Client: What is the target, and where does the binder sit?

Consultant: It is a bacterial protein containing a carboxypeptidase regulatory-like domain. Our 66-residue minibinder lies against an exposed strand and the loops around it. All structures and outcomes here are computed predictions rather than measurements.

Client: The target sequence is: MIKKLVFFSFAFIFLACNSNNDDDGTNCTDQFVYGLSITVRDAVTEQIISENITLTATDGNYSEALMTFSGSTNFIGAGEREGTYTIQVLADGYESFTSDEIVVNADECHVITEERTFQLQPL

The starting binder is: DSYEMLLVSNAELKEAIRIIKRYSPDFELEEKEDGIIYAYPYNDPYNYFIIKKEGKKYAAFLKKLN

Here is the predicted structure of the unmutated complex.
Amino acid sequence: MIKKLVFFSFAFIFLACNSNNDDDGTNCTDQFVYGLSITVRDAVTEQIISENITLTATDGNYSEALMTFSGSTNFIGAGEREGTYTIQVLADGYESFTSDEIVVNADECHVITEERTFQLQPL
Amino acid sequence: DSYEMLLVSNAELKEAIRIIKRYSPDFELEEKEDGIIYAYPYNDPYNYFIIKKEGKKYAAFLKKLN
């Protein structure tokens, strides 16, 4: 009597194991992180300036208008973007302001947010 | 005459689209015959966006409907 063999066909899936679950740093969140978070204040009163103001972040030829979300007064940008930024601030009634360079780096998962507060001199 | 605000320049296409989403989370994209990509927000009858190619990179603008 011939007994039936039960065997498990083992297919090695070399590429599937490599690509699907290996995003390296599997502990990374899917959070979207902004590299720049800027607060602007009047240099005399210390009040936050959030209206009639424009912030532009520049990294070489790259340029981005920074914006606030509803209900917040900080200006954000450089979303998941490393770079070396300077920020120009133009506000009605104030001297123009240009920041020093701000280097946005990333760890293995996300950019690391650089927070700054700028003081604008009233005209 | 038309209102136009630069949102980003010299960006990857995905960056430009992501930045537009900060201003309007839902929109329909249409590439027209001029090669310019238009983004029409579903909930904004007054504003739209365009994406222009600058060499290998892109610029995005906020514009008013007239």

How do they meet?

Consultant: The binder's first strand pairs with the target's strand from Tyr62 to Ala65, while its first helix reaches the target's Phe32, Tyr34, Glu64, Met67 and Arg81. Each design is made from, and compared with, the best so far, which we call the parent.

Client: What happens with A11V and E15Q?

Consultant: Predicted affinity falls sharply, and the binder has no reliable placement. In the parent, its loop residue Ala11 rests on the target's Tyr62, and its helix residue Glu15 forms a salt bridge with Arg81. Valine may crowd the ring and glutamine gives up the charge, but their effects cannot be separated.

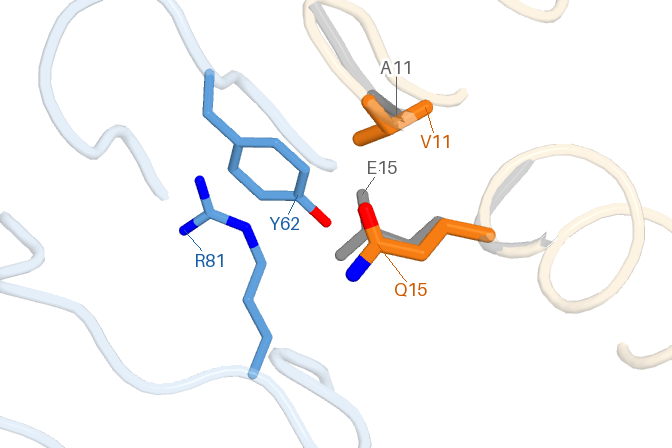
A11V and E15Q near the target's Tyr62 and Arg81, with old side chains gray, new ones orange and target residues blue. Each close-up shows one of several predicted models, with close polar atoms joined by dashes; the text goes by what most predictions agree on, which may be fewer bonds.

Client: And R22K, on the helix?

Consultant: It is predicted to be strongly deleterious, leaving the pose uncertain. The binder's Arg22 lies against the target's Tyr34 and Met67. Lysine keeps the charge but lacks arginine's flat guanidinium group, so it may pack less well on this largely nonpolar patch.

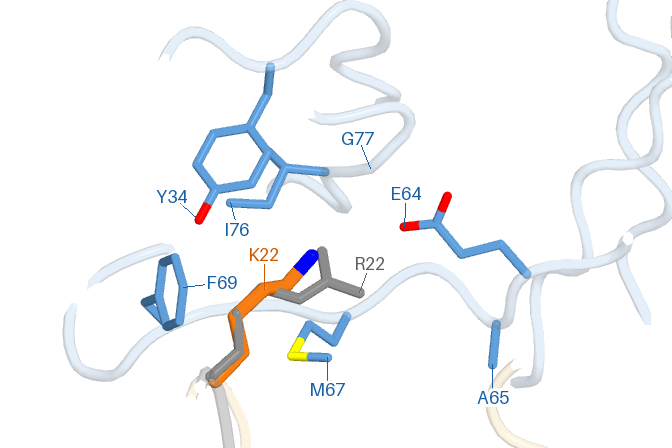
R22K near the target's Tyr34 and Met67.

Client: How about E15F with Y23F?

Consultant: That design comes out far behind in the prediction, with no dependable pose. Phenylalanine at 15 cannot form the salt bridge to the target's Arg81, a plausible cause. However, the binder's Tyr23, which touches the target's Met67, loses its hydroxyl at the same time.

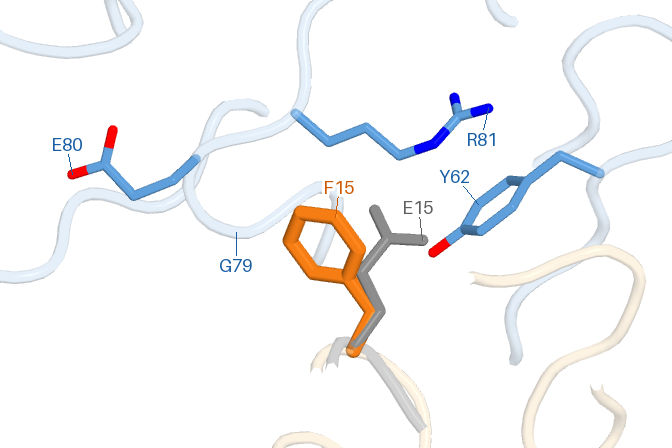
E15F near the target's Tyr62 and Arg81.

Client: What do L7I and I19E do?

Consultant: They bring a large fall in predicted affinity, and docking becomes uncertain. The binder's Leu7 hydrogen-bonds to the target's Ala65 through its backbone, which isoleucine could also do. The binder's Ile19 packs against the target's Glu64, so I suspect repulsion from placing another carboxylate there.

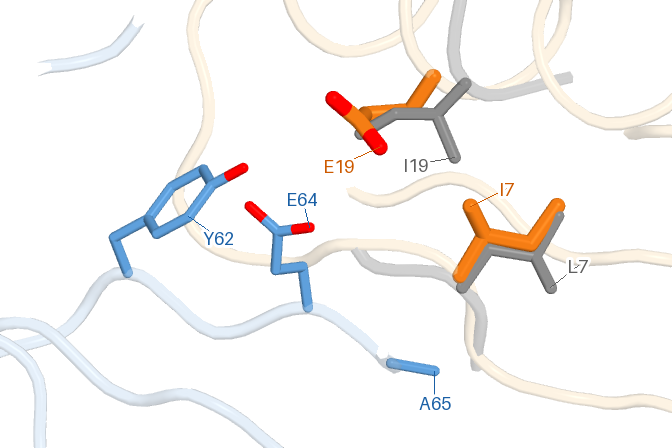
L7I and I19E near the target's Glu64 and Ala65.

Client: What about V8I, R18Y and Y23F together?

Consultant: The combination is predicted to be deleterious, and no clear pose emerges. In the parent, the strand's Val8 sits against the target's Tyr62 and Glu64, while the helix's Arg18 and Tyr23 meet Phe32 and Met67. Extra bulk at 8 or 18 may fit poorly, though no mutation is isolated.

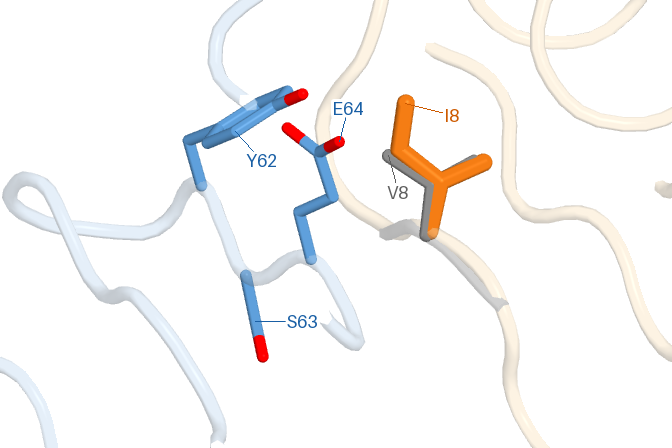
V8I beside the target's Tyr62, Ser63 and Glu64.

Client: And R18K with Y23I?

Consultant: Predicted affinity falls, again without a trustworthy pose. Both mutations remove a flat group, from the side chains touching the target's Phe32 and Met67 respectively. Lost packing surface could explain it, at either position.

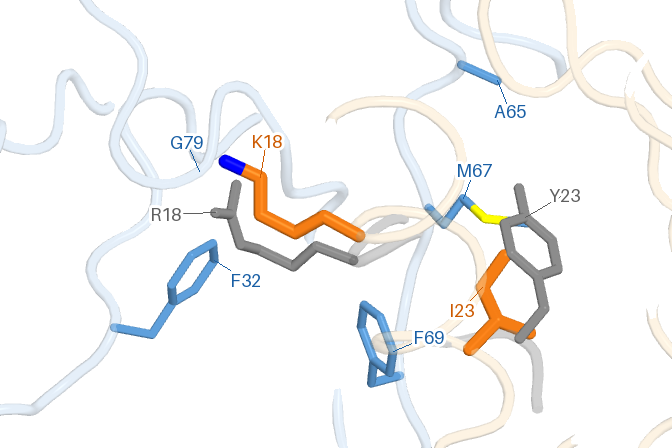
R18K and Y23I near the target's Phe32 and Met67.

Client: What does I19T do alone?

Consultant: It comes out far behind in the prediction, and the binder finds no settled position. Ile19 packs on the target's Glu64, whose side chain has a nonpolar stem. Threonine is smaller and more polar, which may weaken that contact or the binder's own packing.

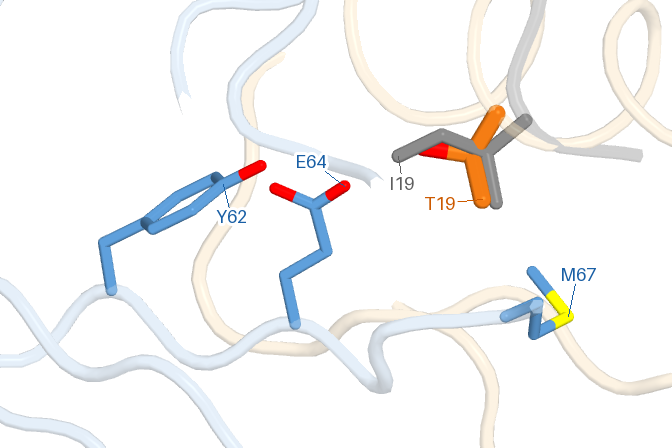
I19T near the target's Tyr62, Glu64 and Met67.

Client: How do K21R, R22M and K32I fare?

Consultant: Predicted affinity rises, and this design becomes the parent. Met22 touches the target's Tyr34 and Met67 as arginine did, but its flexible, uncharged side chain plausibly suits them better. The pose shifts, and the binder's Arg18 gains a hydrogen bond to the backbone of the target's Gly79. Binder positions 21, on the helix, and 32, on the second strand, make no steady target contact before or after. That points toward R22M without isolating it.

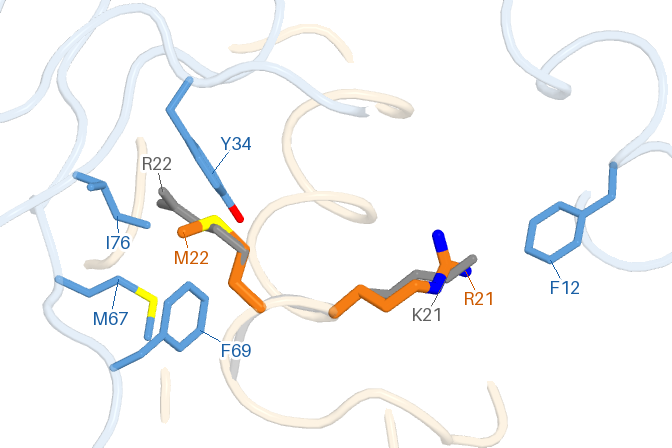
R22M and K21R, with the target's Tyr34, Met67 and Ile76.

Client: What about E15K and I19F?

Consultant: The pair is predicted to be strongly deleterious, with no reliable pose. Lysine replaces the salt bridge partner of the target's Arg81 with a like charge, and phenylalanine may be too large for the space beside Glu64. Either could be responsible.

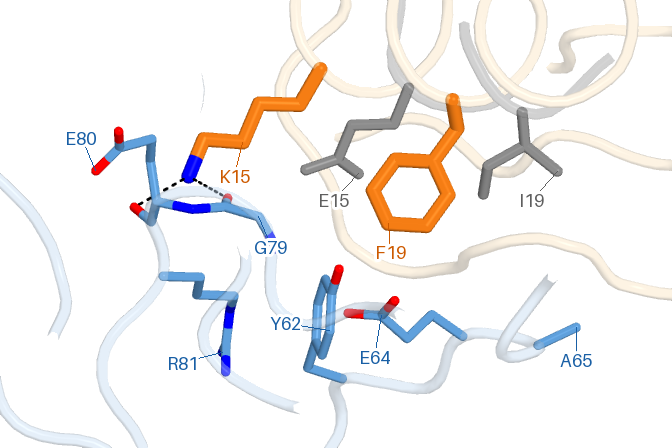
E15K and I19F near the target's Glu64 and Arg81.

Client: And L6F, in the first strand?

Consultant: This one comes out far ahead in the prediction and is carried forward. The binder's Leu6 only grazes the target's Ala65, whereas Phe6 lies across Ser63, Glu64 and Ala65. The broad ring probably reinforces the strand pairing by covering more surface. The hydrogen bond from the binder's Arg18 to Gly79 disappears, so the gain does not depend on it.

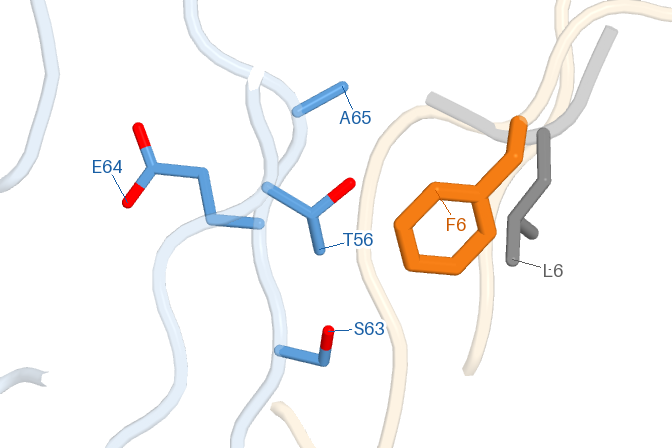
L6F beside the target's Ser63, Glu64 and Ala65.

Client: What comes of S9K with Y23R?

Consultant: They are predicted to be neutral, so the parent stays. Lys9 keeps serine's backbone hydrogen bond to the target's Ser63 and also packs against it. Arg23 touches the target's Met67 as tyrosine did. The pose shifts and the binder's Met22 reaches Phe32, with no net advantage.

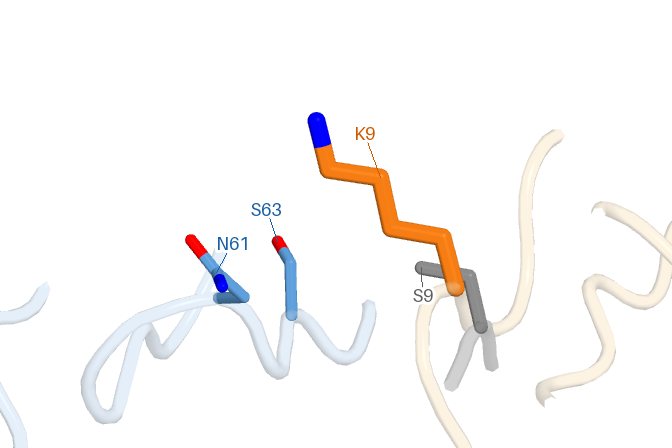
S9K near the target's Asn61 and Ser63.

Client: How about N10E, E28P and E30G?

Consultant: Predicted affinity falls steeply, and the placement is unresolved. In the parent, the loop residue Asn10 packs on the target's Asn61 and hydrogen-bonds to its backbone, and glutamate lacks that amide donor. In the binder's second strand, Glu28 has no steady target contact and Glu30 touches the target's Leu5. Proline and glycine both tend to destabilize strands, so the fold may suffer too.

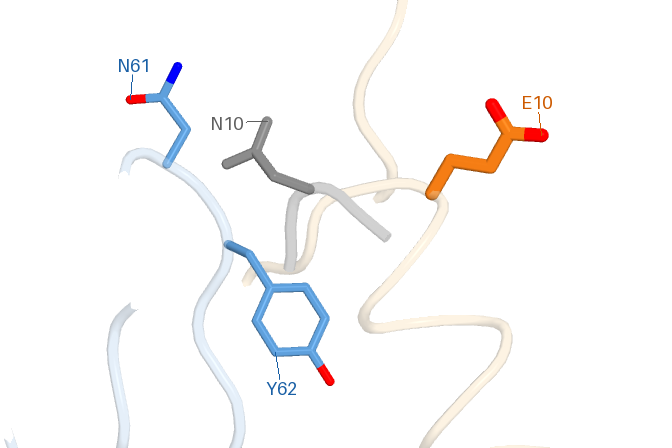
N10E near the target's Asn61 and Tyr62.

Client: And F6M, L7E and N10L?

Consultant: They come out far behind in the prediction, without a credible pose. The binder loses the ring covering the target's Ser63 to Ala65, gains a charge at the position paired with Ala65, and loses the amide that meets Asn61. Any of these could contribute.

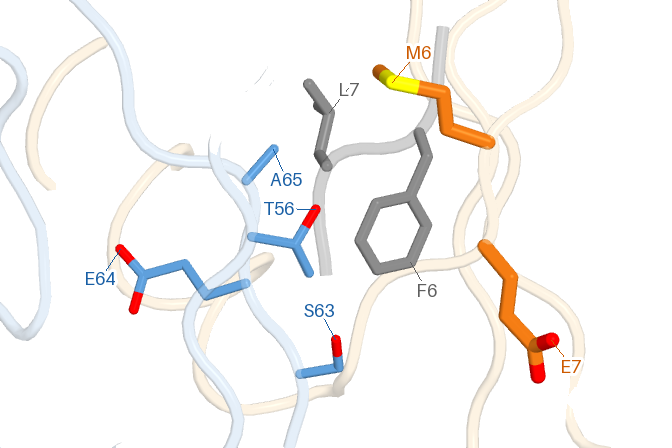
F6M and L7E beside the target's Ser63, Glu64 and Ala65.

Client: What does S9K do by itself?

Consultant: Predicted affinity is essentially unchanged, and the mutation is not kept. The backbone bond to the target's Ser63 persists, with some added packing. This position seems to work mainly through its main chain.

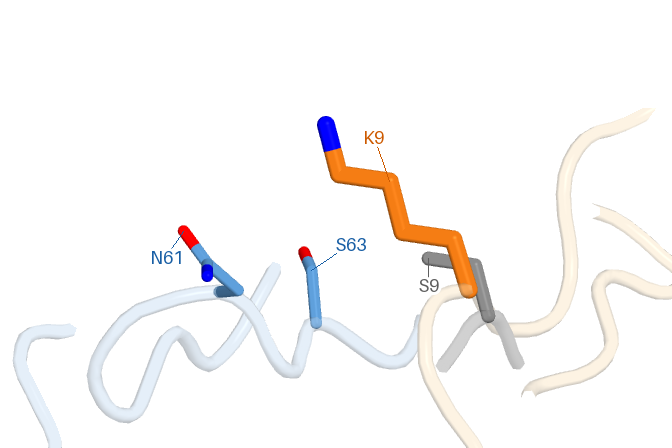
S9K with the target's Asn61 and Ser63.

Client: What about A11M, E15D and E33W?

Consultant: The set is predicted to be strongly deleterious, and no pose is convincing. Methionine adds bulk against the target's Tyr62, while aspartate keeps the charge but may fall short of Arg81. The second strand's Glu33 only brushes the target's Met1, so contacts say little about tryptophan there.

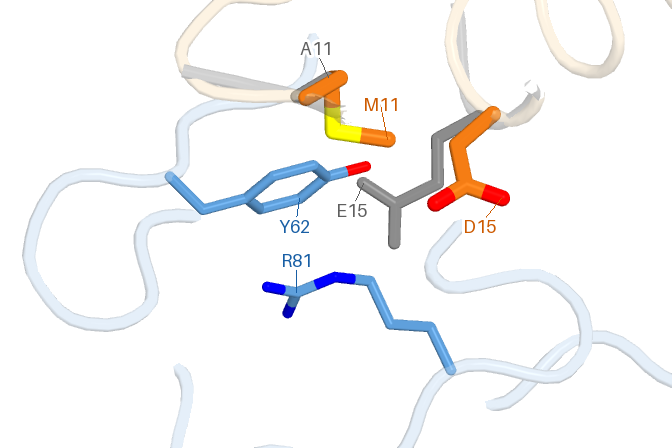
A11M and E15D near the target's Tyr62 and Arg81.

Client: And I19V with D26E?

Consultant: That design comes out ahead in the prediction and becomes the parent. Val19 still packs on the target's Glu64, and the binder's Met22 gains contact with Phe32. Loop position 26 has no steady target contact with either residue. The smaller valine may let the helix settle, although D26E could contribute. Valine is about threonine's size, which hints that polarity was the trouble with I19T.

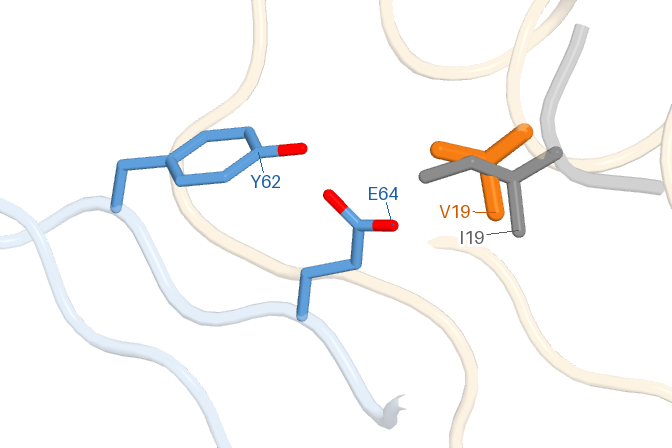
I19V near the target's Tyr62 and Glu64.

Client: How does S9K behave on this parent?

Consultant: It is again predicted to be neutral and is left out. The pose shifts, but Lys9 keeps the backbone bond to the target's Ser63. Its extra packing there brings no evident benefit.

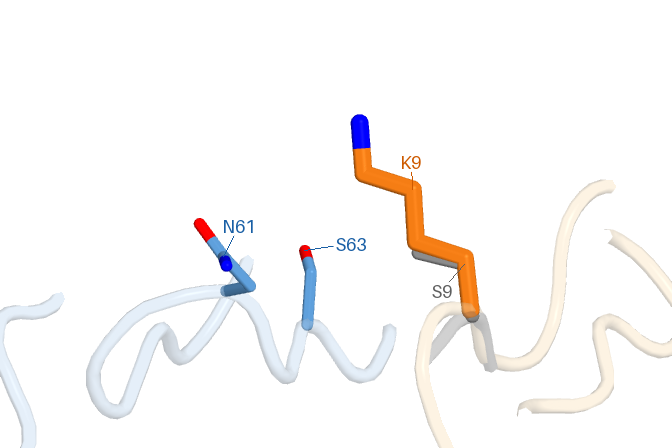
S9K beside the target's Asn61 and Ser63.

Client: What happens with Y23R, I50S and K57L?

Consultant: There is a large fall in predicted affinity, and the pose is uncertain. The binder's Tyr23 touches the target's Met67, but arginine was tolerated there earlier, alongside S9K. Ile50 and Lys57, in the binder's fourth and fifth strands, make no steady target contact, so an effect on the fold is possible.

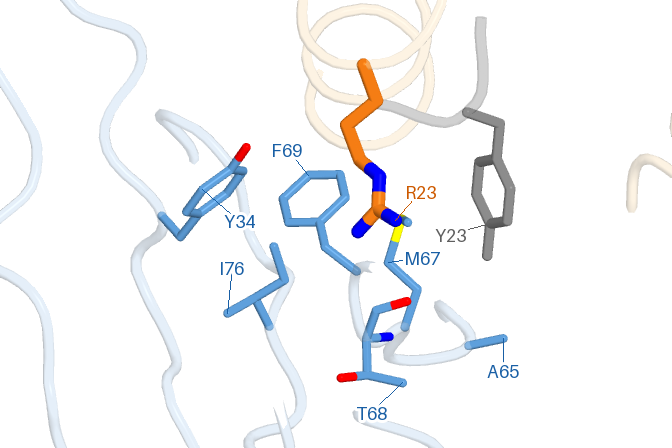
Y23R near the target's Met67 and Phe69.

Client: And K57L alone?

Consultant: It comes out far behind in the prediction, also with no dependable pose. It could therefore account for the previous result by itself. Since the binder's Lys57 has no steady contact with the target, the interface does not explain why.

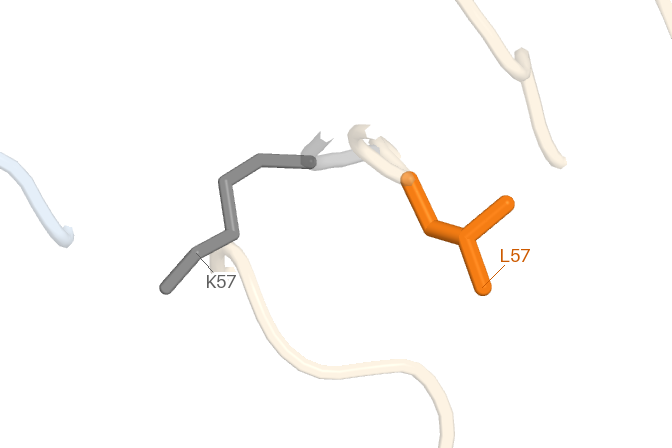
K57L, with no target residue close enough to be drawn.

Client: Which design is best overall?

Consultant: The one carrying L6F, I19V, K21R, R22M, D26E and K32I. It comes out far ahead of the start in the prediction, with a confidently modelled interface.

Its sequence is: DSYEMFLVSNAELKEAIRVIRMYSPEFELEEIEDGIIYAYPYNDPYNYFIIKKEGKKYAAFLKKLN

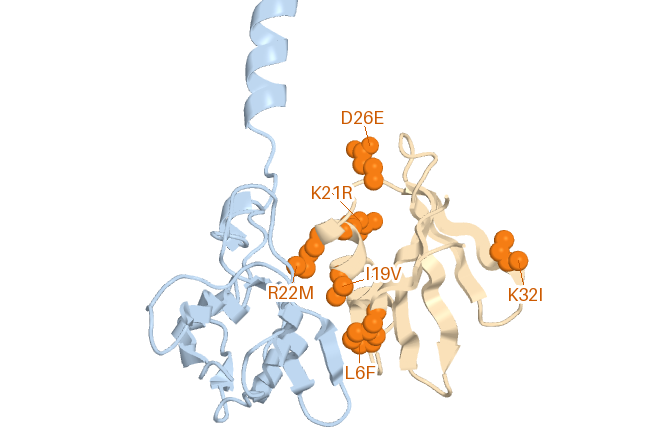
The final complex, with the target pale blue, the binder pale orange and side chains that differ from the start as orange spheres.

Client: So what does this target want from a binder?

Consultant: The predictions favor a strand whose backbone at positions 7 and 9 pairs with the target's Ala65 and Ser63, with serine or lysine serving equally at 9. The clearest single gain is an aromatic ring at 6, covering that target strand. The best design also keeps compact Val8 and Ala11 against the target's Tyr62, and the amide of Asn10 at Asn61.

On the helix, they favor glutamate at 15 for the target's Arg81, a modest nonpolar residue at 19 against Glu64, and methionine at 22 among Phe32, Tyr34, Met67, Ile76 and Gly77. The binder's Arg18 and Tyr23 add packing on Phe32 and Met67.

They disfavor threonine at 19, lysine at 22 and leucine at 57, each strongly deleterious alone in the prediction. Replacing Asn10, Ala11, Glu15 or Arg18, or putting a charge or a ring at 19, also looks risky, though that evidence comes only from combined mutations.